The target was a KIB1-4 beta-propeller domain-containing protein from Brassicaceae, or possibly one domain of it, with the sequence: MLDKCSMTNHLVESPCGELFFIKWYTQCIHKEDEDGDLEFIHSSTKRFMVFRQDGMSKDFCYTEDIGDLCIFLSESEAFCVKTSLYPGLKPNSIYYLGPRLGSYDLASGTNSPFLYPFDLFSEF

The starting binder was a nanobody (VHH), with the sequence: EVQLVESGGGLVQAGGSLRLSCAASGSIEDVLMAGWYRQAPGKQRVVVASIFLELAKDYSNSVKGRFTISRDNAKNTVYLQMNSLKPEDTAVYYCWLLDMRKKLYWGQGTQVTVSS

The two are predicted to dock like this:
Amino acid sequence: MLDKCSMTNHLVESPCGELFFIKWYTQCIHKEDEDGDLEFIHSSTKRFMVFRQDGMSKDFCYTEDIGDLCIFLSESEAFCVKTSLYPGLKPNSIYYLGPRLGSYDLASGTNSPFLYPFDLFSEF
Amino acid sequence: EVQLVESGGGLVQAGGSLRLSCAASGSIEDVLMAGWYRQAPGKQRVVVASIFLELAKDYSNSVKGRFTISRDNAKNTVYLQMNSLKPEDTAVYYCWLLDMRKKLYWGQGTQVTVSS
Repeated sequence: MLDKCSMTNHLVESPCGELFFIKWYTQCIHKEDEDGDLEFIHSSTKRFMVFRQDGMSKDFCYTEDIGDLCIFLSESEAFCVKTSLYPGLKPNSIYYLGPRLGSYDLASGTNSPFLYPFDLFSEF
Repeated sequence: EVQLVESGGGLVQAGGSLRLSCAASGSIEDVLMAGWYRQAPGKQRVVVASIFLELAKDYSNSVKGRFTISRDNAKNTVYLQMNSLKPEDTAVYYCWLLDMRKKLYWGQGTQVTVSS
């Protein structure tokens, strides 16, 4: 099985106007078929790095704490919401949407994929 | 117990359009995510489109720009608008829904057949 790691960058603004820059790290998982060719299995989220823009300097500083906010990411969209608006959402988290769905806890770095009862494959 | 029911599939010529609907049989007030996957005969189940609440959407590369996922806030309904259909879009399309308690619901599928 050949693993590859890729990274995408995302910019999101909180409801209060704070800017966050996010690096999303994924690995493509492959396995060898009977003929020795690589077959794509799925893409797996490995980690996120979040950077908050300082209001004074405008520099982006790494953080593991966004308080009562959570960030939603997909390939094409990024949103930030207050968890008070959605009582089931976990604060200080990223919810990601793609071939695999899940959440990521910023404080612990814990990745929690939501699994279907069957495998789903991505068309990359 | 909530069941999902897909509708709107059928036979269409290449270049045509279809709108799939996915309705819940009961009230699902705590929807976190929803989406569609498809399976063609003899093929793997492949993700097509996903939506977080009603805010963010994601699409597979093969459908991006042609398909649109949406959700009606007033109803327990998820839609997939499929435009510029191609024969390779022929498959059984399934919807799924994840509530905020992490319970997953899925339907029985609707057939989409695109003739050349």

The site was largely hydrophobic, comprising target strands bearing Phe72, Phe79, Tyr95, Leu97 and Leu101, a loop from Tyr86 to Leu89, and a tail from Phe114 to Phe124. Initially, the binder's CDR1 and CDR2 lay against the strands, CDR3 reached the loop and tail, and the framework covered more of the tail. Both chains are numbered sequentially, without an antibody scheme. Structures and the direction of each binding change were computed, and neither was verified experimentally.

The variant E54K/A56M/M100L scored below the starting design, which served as the parent sequence. Binder Ala56 had rested on target Phe72 and Phe79, and Met100 on target Gly88 and Leu89, while Glu54 had no consistent partner. The variant could not be placed reliably, leaving its contacts unknown.

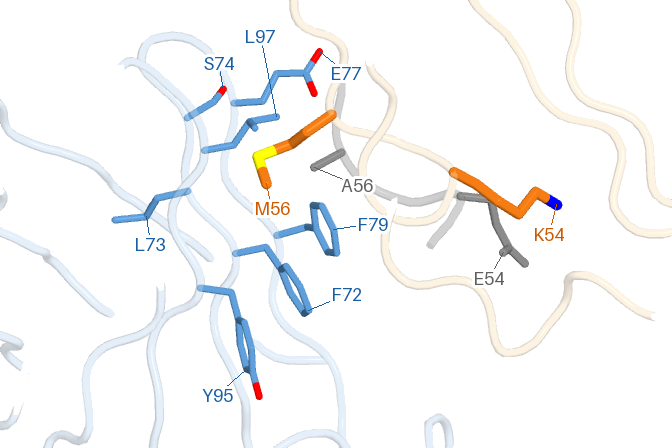
A56M and E54K are shown with target Phe72, Phe79 and Tyr95, with old side chains gray, new ones orange and target residues blue. Here and below, any dashes link polar atoms that lie close in one sampled model; a bond that most other predictions lack is treated as absent in the text.

F52L, L53F and L98M together were disfavored by the calculation. The replaced binder residues had all met aromatic rings: Phe52 at target Phe72 and Tyr95, Leu53 at target Tyr86, and Leu98 at target Phe114. No dependable binding mode emerged, suggesting that hydrophobicity alone did not preserve the fit.

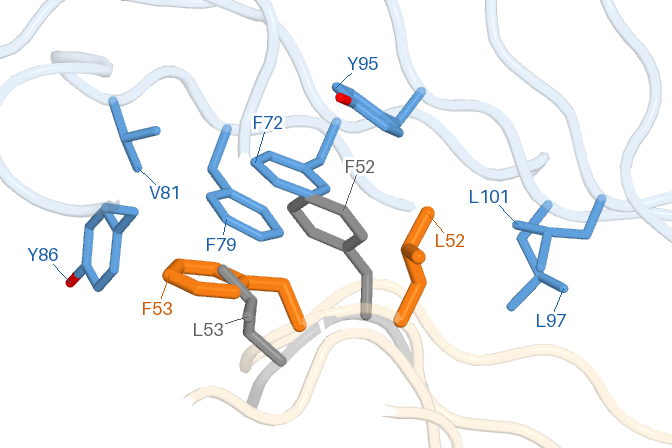
F52L and L53F are shown with target Phe72, Tyr86 and Tyr95.

F52Q/W96L/L104N produced a large predicted loss. It removed the rings of binder Phe52 and of Trp96, which had covered target Leu101 and Tyr116, and put an amide where Leu104 had met target Tyr116 and Pro117. Reduced nonpolar surface was a plausible cause, although the variant's placement was uncertain.

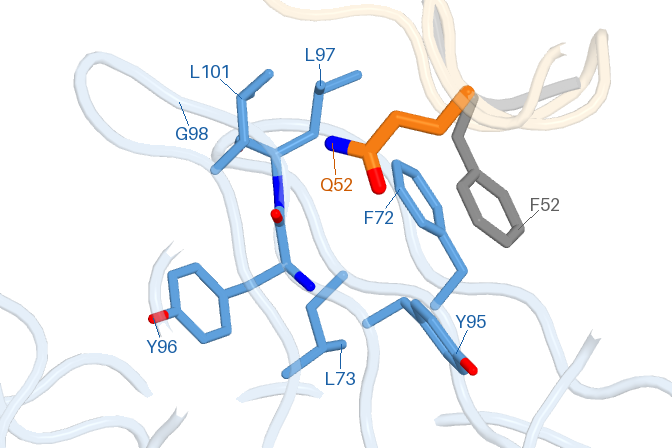
F52Q is overlaid on the earlier design's pose, with target Phe72, Tyr95 and Leu97.

The modelled interface deteriorated with L53Y, D58S and L98F. Binder Asp58 had lain against target Ser74 and Leu97, near the similarly charged target Glu75. Serine should have relieved that repulsion, but it came with two bulkier side chains, and the model was too uncertain to separate their effects.

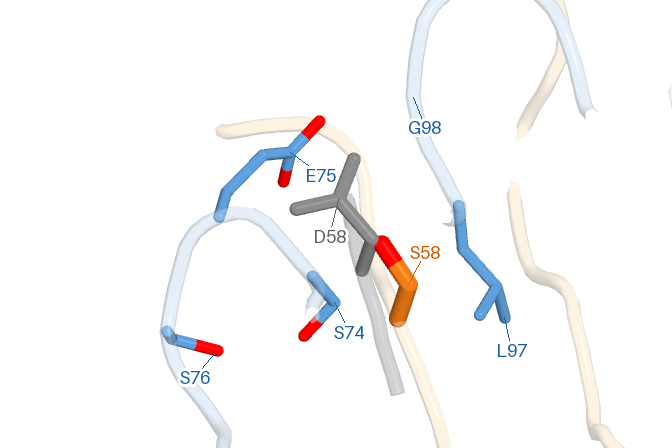
D58S is shown with target Ser74, Glu75 and Leu97.

L55R/A56M/K57P gave a predicted gain and became the parent sequence. Binder Met56 kept the alanine's contacts with target Phe72 and Phe79 and extended to target Leu73, Ser74 and Glu77, apparently filling unused space. Binder Arg55 stayed against target Phe79, whereas Pro57 gave up a backbone hydrogen bond to target Glu77. The binder also shifted, bringing its Phe52 onto target Tyr96 and Leu97, so no single mutation could be credited.

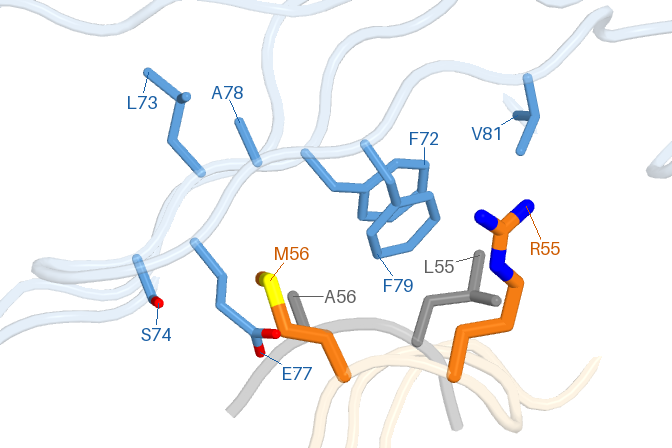
A56M and L55R are shown with target Phe72, Ser74, Glu77 and Phe79.

L53V/R55F/L104W scored below this new parent. Binder Leu53 had come to span target Phe72, Phe79 and Tyr86, but the shorter valine reached only the first. A hydrogen bond that binder Glu54 made to target Tyr86 in the parent also disappeared. These losses may have outweighed the packing of binder Phe55 on target Phe79 and of binder Trp104 on target Tyr116 and Pro117.

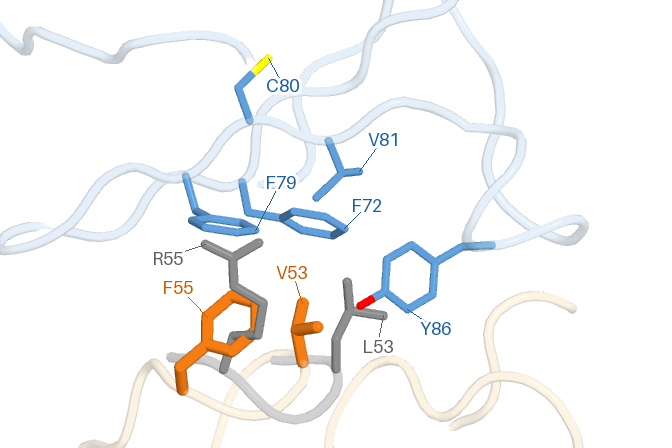
L53V and R55F are shown with target Phe72, Phe79 and Tyr86.

L53I with K103W was expected to reduce affinity sharply. Binder Ile53 retained the leucine's partners, and position 103 had no persistent contact before or after, so direct contacts did not explain the result. Elsewhere, binder Phe52 left target Phe79, and binder Leu98 and Lys102 disengaged from target Tyr116.

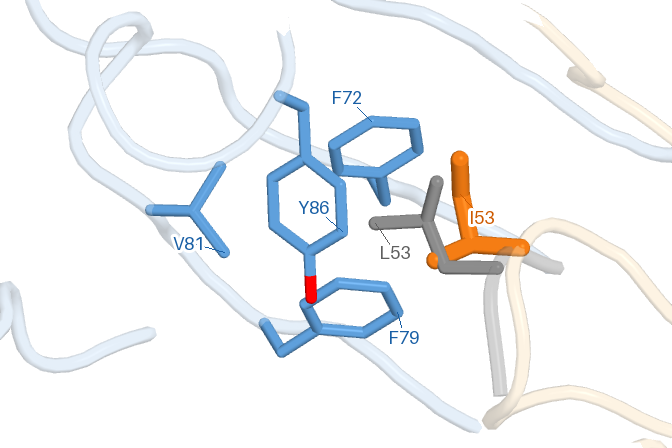
L53I is shown with target Phe72, Phe79 and Tyr86.

The calculation disfavored L53Y/D58S/K102N. Binder Tyr53 exchanged target Tyr86 for Leu89, and the hydrogen bond from binder Glu54 was lost. Binder Ser58 lacked the aspartate's contact with target Phe124, while Asn102 bonded to the backbone of target Leu115 in place of the lysine's bond to target Tyr116. Disturbed CDR2 packing was one possible cause.

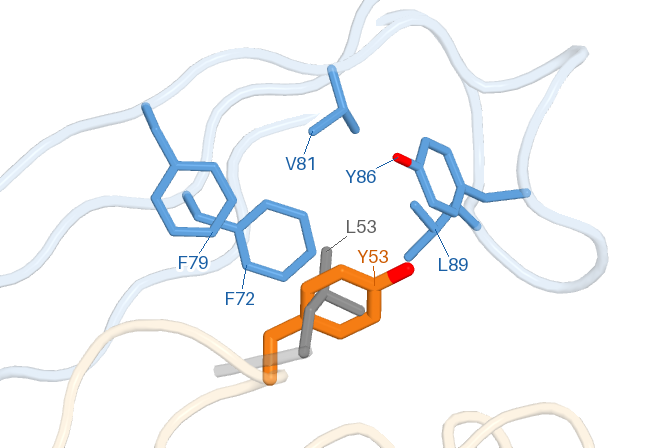
L53Y is shown with target Phe72, Phe79, Tyr86 and Leu89.

With E29S, D58I and L104P the modelled interface improved, and all three were carried forward. Whereas binder Asp58 had touched target Phe124, Ile58 settled on target Ser74 and Leu97, a setting that plausibly suited a nonpolar side chain. Binder Ser29 remained unengaged and Pro104 kept the contact with target Tyr116. Position 58 was thus the likeliest contributor, though it was not isolated.

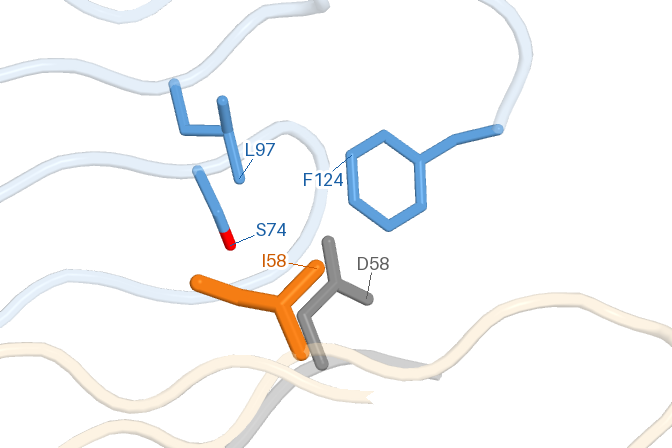
D58I is shown with target Ser74, Leu97 and Phe124.

E54K/P57T scored far below the updated parent sequence. Binder Glu54 had both hydrogen-bonded to and lain against target Tyr86, and lysine maintained neither interaction. Binder Thr57, like the proline before it, only grazed target Glu77.

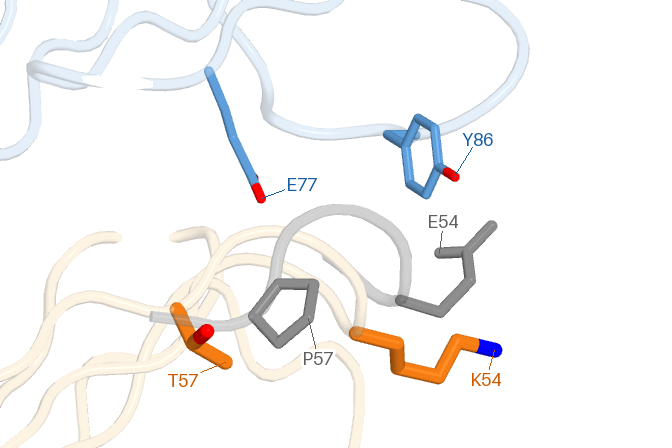
E54K and P57T are shown with target Glu77 and Tyr86.

E54K alone gave a large predicted loss, showing that this mutation sufficed. The contact with target Tyr86 again vanished. A carboxylate can accept a hydrogen bond from the tyrosine hydroxyl, whereas a charged lysine cannot, which probably accounted for much of the difference.

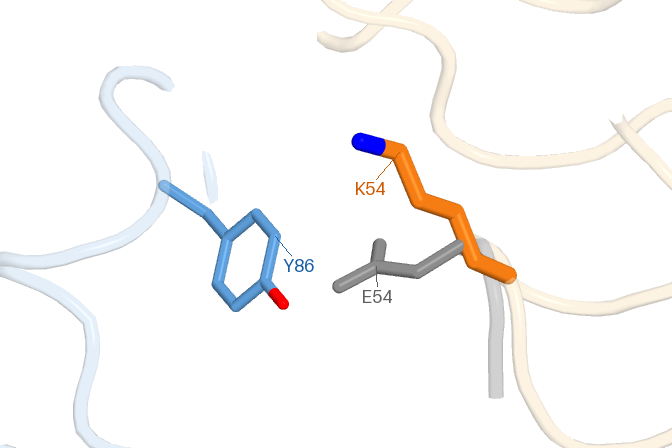
E54K is shown with target Tyr86.

L32Q/S50T/E54D was strongly disfavored by the calculation. Binder Asp54 kept the negative charge but lost target Tyr86, suggesting that length also mattered. Binder Gln32 abandoned the leucine's partners, target Phe72, Tyr95 and Phe114, for target Leu89 and the Pro87 backbone, while binder position 50 remained marginal. Either loss could have been responsible.

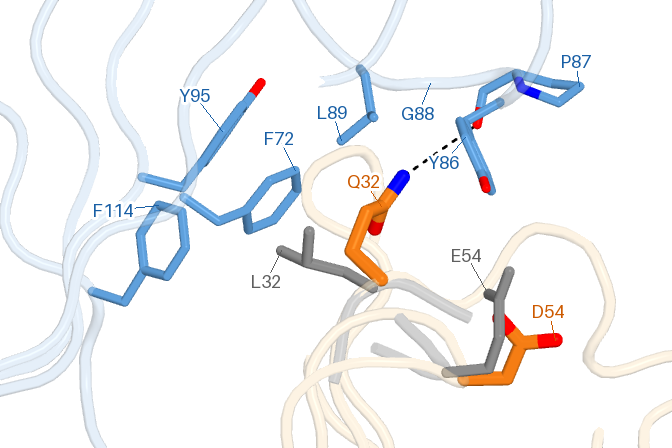
L32Q and E54D are shown with target Phe72, Tyr86, Pro87 and Tyr95.

The modelled interface deteriorated markedly with L53V, P57H and L98F. Binder Val53 kept target Tyr86 but lost Phe72 and Phe79, and binder Met56 also left target Phe72. Binder His57 merely brushed target Glu77. Binder Phe98 extended from target Phe114 to Leu101 and Tyr116, which apparently did not offset the loosening of CDR2.

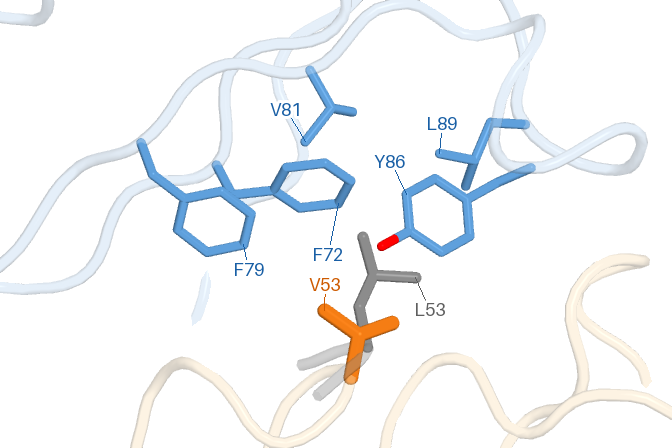
L53V is shown with target Phe72, Phe79 and Tyr86.

The single mutation L98I was expected to enhance affinity and entered the parent sequence. Binder Leu98 had met only target Phe114, whereas isoleucine also reached target Leu101 and Tyr116, and binder Met33, Tyr37 and Phe52 gained packing. Since the two side chains are isomers, the benefit probably came from shape, with branching nearer the backbone fitting this patch better.

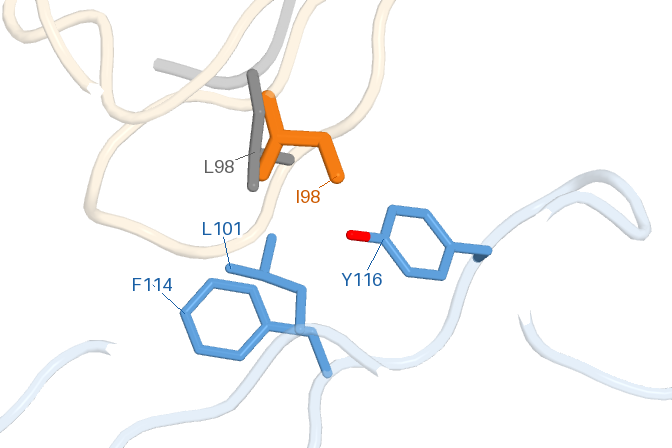
L98I is shown with target Leu101, Phe114 and Tyr116.

F52L/D99G/M100Y resulted in a large predicted loss. Binder Phe52 had lain among target Phe72, Phe79, Tyr95, Tyr96, Leu97 and Leu101, of which leucine retained only Phe72 and Leu101. Binder positions 99 and 100 kept their partners, pointing to the missing ring, although glycine may also have loosened CDR3.

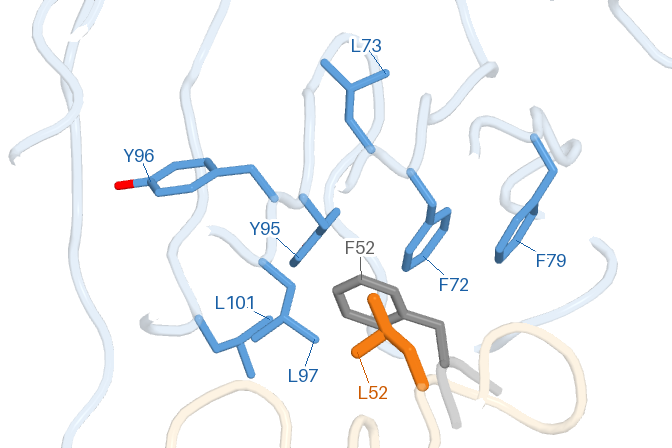
F52L is shown with target Phe72, Phe79, Tyr95, Leu97 and Leu101.

I28L/D30S/M100L scored below the parent sequence. Binder position 28 stayed out of steady contact, and position 30 remained at the fringe near target Pro87. Binder Leu100 added target Tyr86 to Gly88 and Leu89, while binder Phe52 lost target Tyr95. These small changes offered no clear explanation.

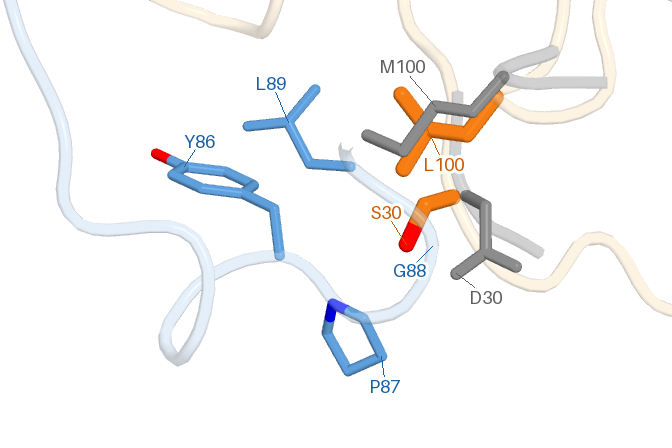
M100L and D30S are shown with target Tyr86, Pro87, Gly88 and Leu89.

M33F/F52V/P104L scored about level with the parent sequence and was not retained. Binder Val52 lost target Tyr95, Tyr96 and Leu101, but binder Phe33 added target Phe72, Tyr95 and Phe114 to the methionine's contacts. The binder shifted, and its Leu104 met target Tyr116, which the proline by then no longer engaged. A ring at position 33 may have compensated for the one removed at 52.

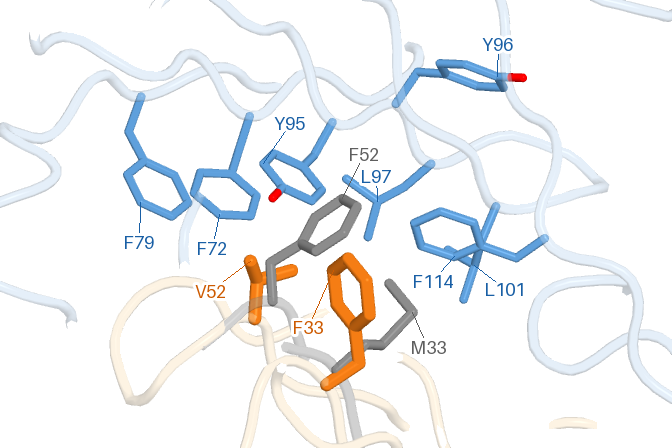
F52V and M33F are shown with target Phe72, Tyr95, Leu101 and Phe114.

W96I with P104W was favored by the calculation and became the parent sequence. Binder Trp104 lay against target Tyr116 and Pro117 and hydrogen-bonded to the backbone of target Leu115. Binder Ile96 only skimmed target Phe118, on which the tryptophan had rested, but framework Gln44 and Arg45 gained contacts with the target tail, including a backbone hydrogen bond to its Phe121. Because binder Trp104 had earlier appeared in a disfavored variant, its value may have depended on accompanying changes.

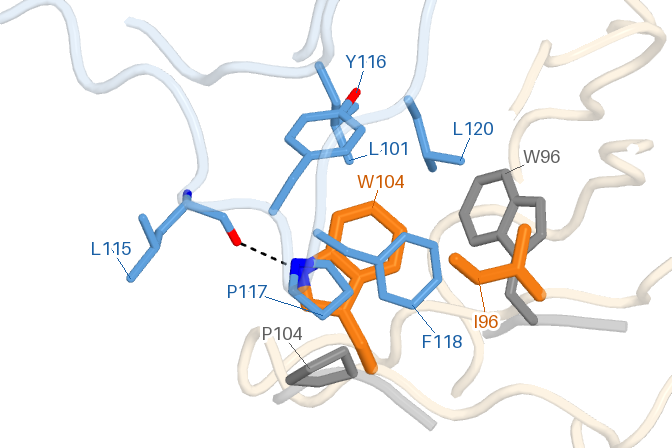
P104W and W96I are shown with target Leu115, Tyr116, Pro117 and Phe118.

F52A/R55N/W104P was expected to reduce affinity greatly. Binder Ala52 retained only target Phe72, Asn55 lost target Phe79, and Pro104 kept only target Tyr116. The binder moved and its Glu54 no longer bonded to target Tyr86, consistent with weakened support on both the strands and the tail.

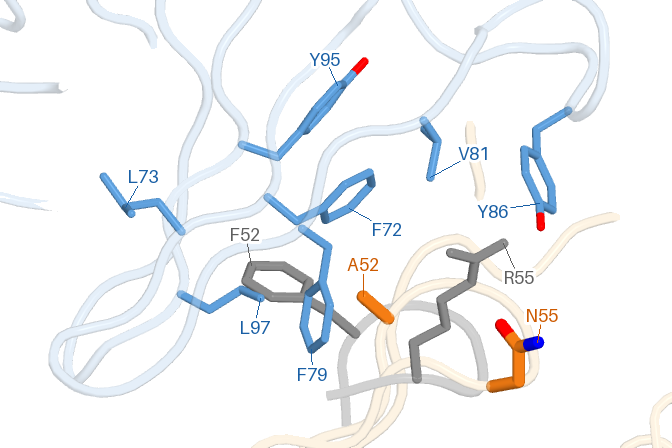
F52A and R55N are shown with target Phe72, Phe79 and Tyr86.

The best design overall carried E29S, L55R, A56M, K57P, D58I, W96I, L98I and L104W. It scored far above the starting design, with a confidently predicted interface, and had the sequence: EVQLVESGGGLVQAGGSLRLSCAASGSISDVLMAGWYRQAPGKQRVVVASIFLERMPIYSNSVKGRFTISRDNAKNTVYLQMNSLKPEDTAVYYCILIDMRKKWYWGQGTQVTVSS

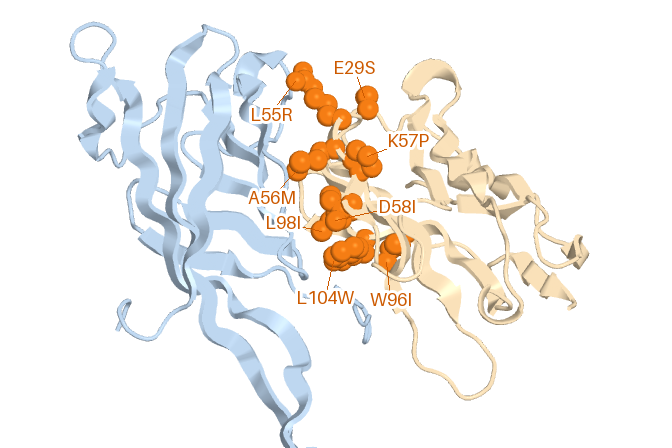
The final complex is shown with the target pale blue, the binder pale orange and side chains that differ from the start as orange spheres.

Taken together, the predictions favored a binder that covered the target strands with closely fitted nonpolar side chains. In CDR2 this meant an aromatic ring at 52, leucine at 53, and methionine and isoleucine at 56 and 58, although the latter two arrived alongside other mutations. Single mutations gave the firmest evidence, supporting binder Glu54 as a hydrogen-bond partner for target Tyr86, and binder Ile98 against target Leu101 and Phe114. Along the target tail, the models preferred binder Trp104 paired with Ile96, while framework Arg45 and Val47 made backbone hydrogen bonds to target Phe121.

The predictions argued against reversing the charge at binder position 54 and, less directly, against shortening that side chain, making Leu32 polar, or shrinking Phe52 without supplying another ring nearby. Every variant that replaced binder Leu53 was also disfavored, though each carried other mutations. Hydrophobic residues therefore did not appear interchangeable at this site, where predicted affinity seemed to depend on their length and branching.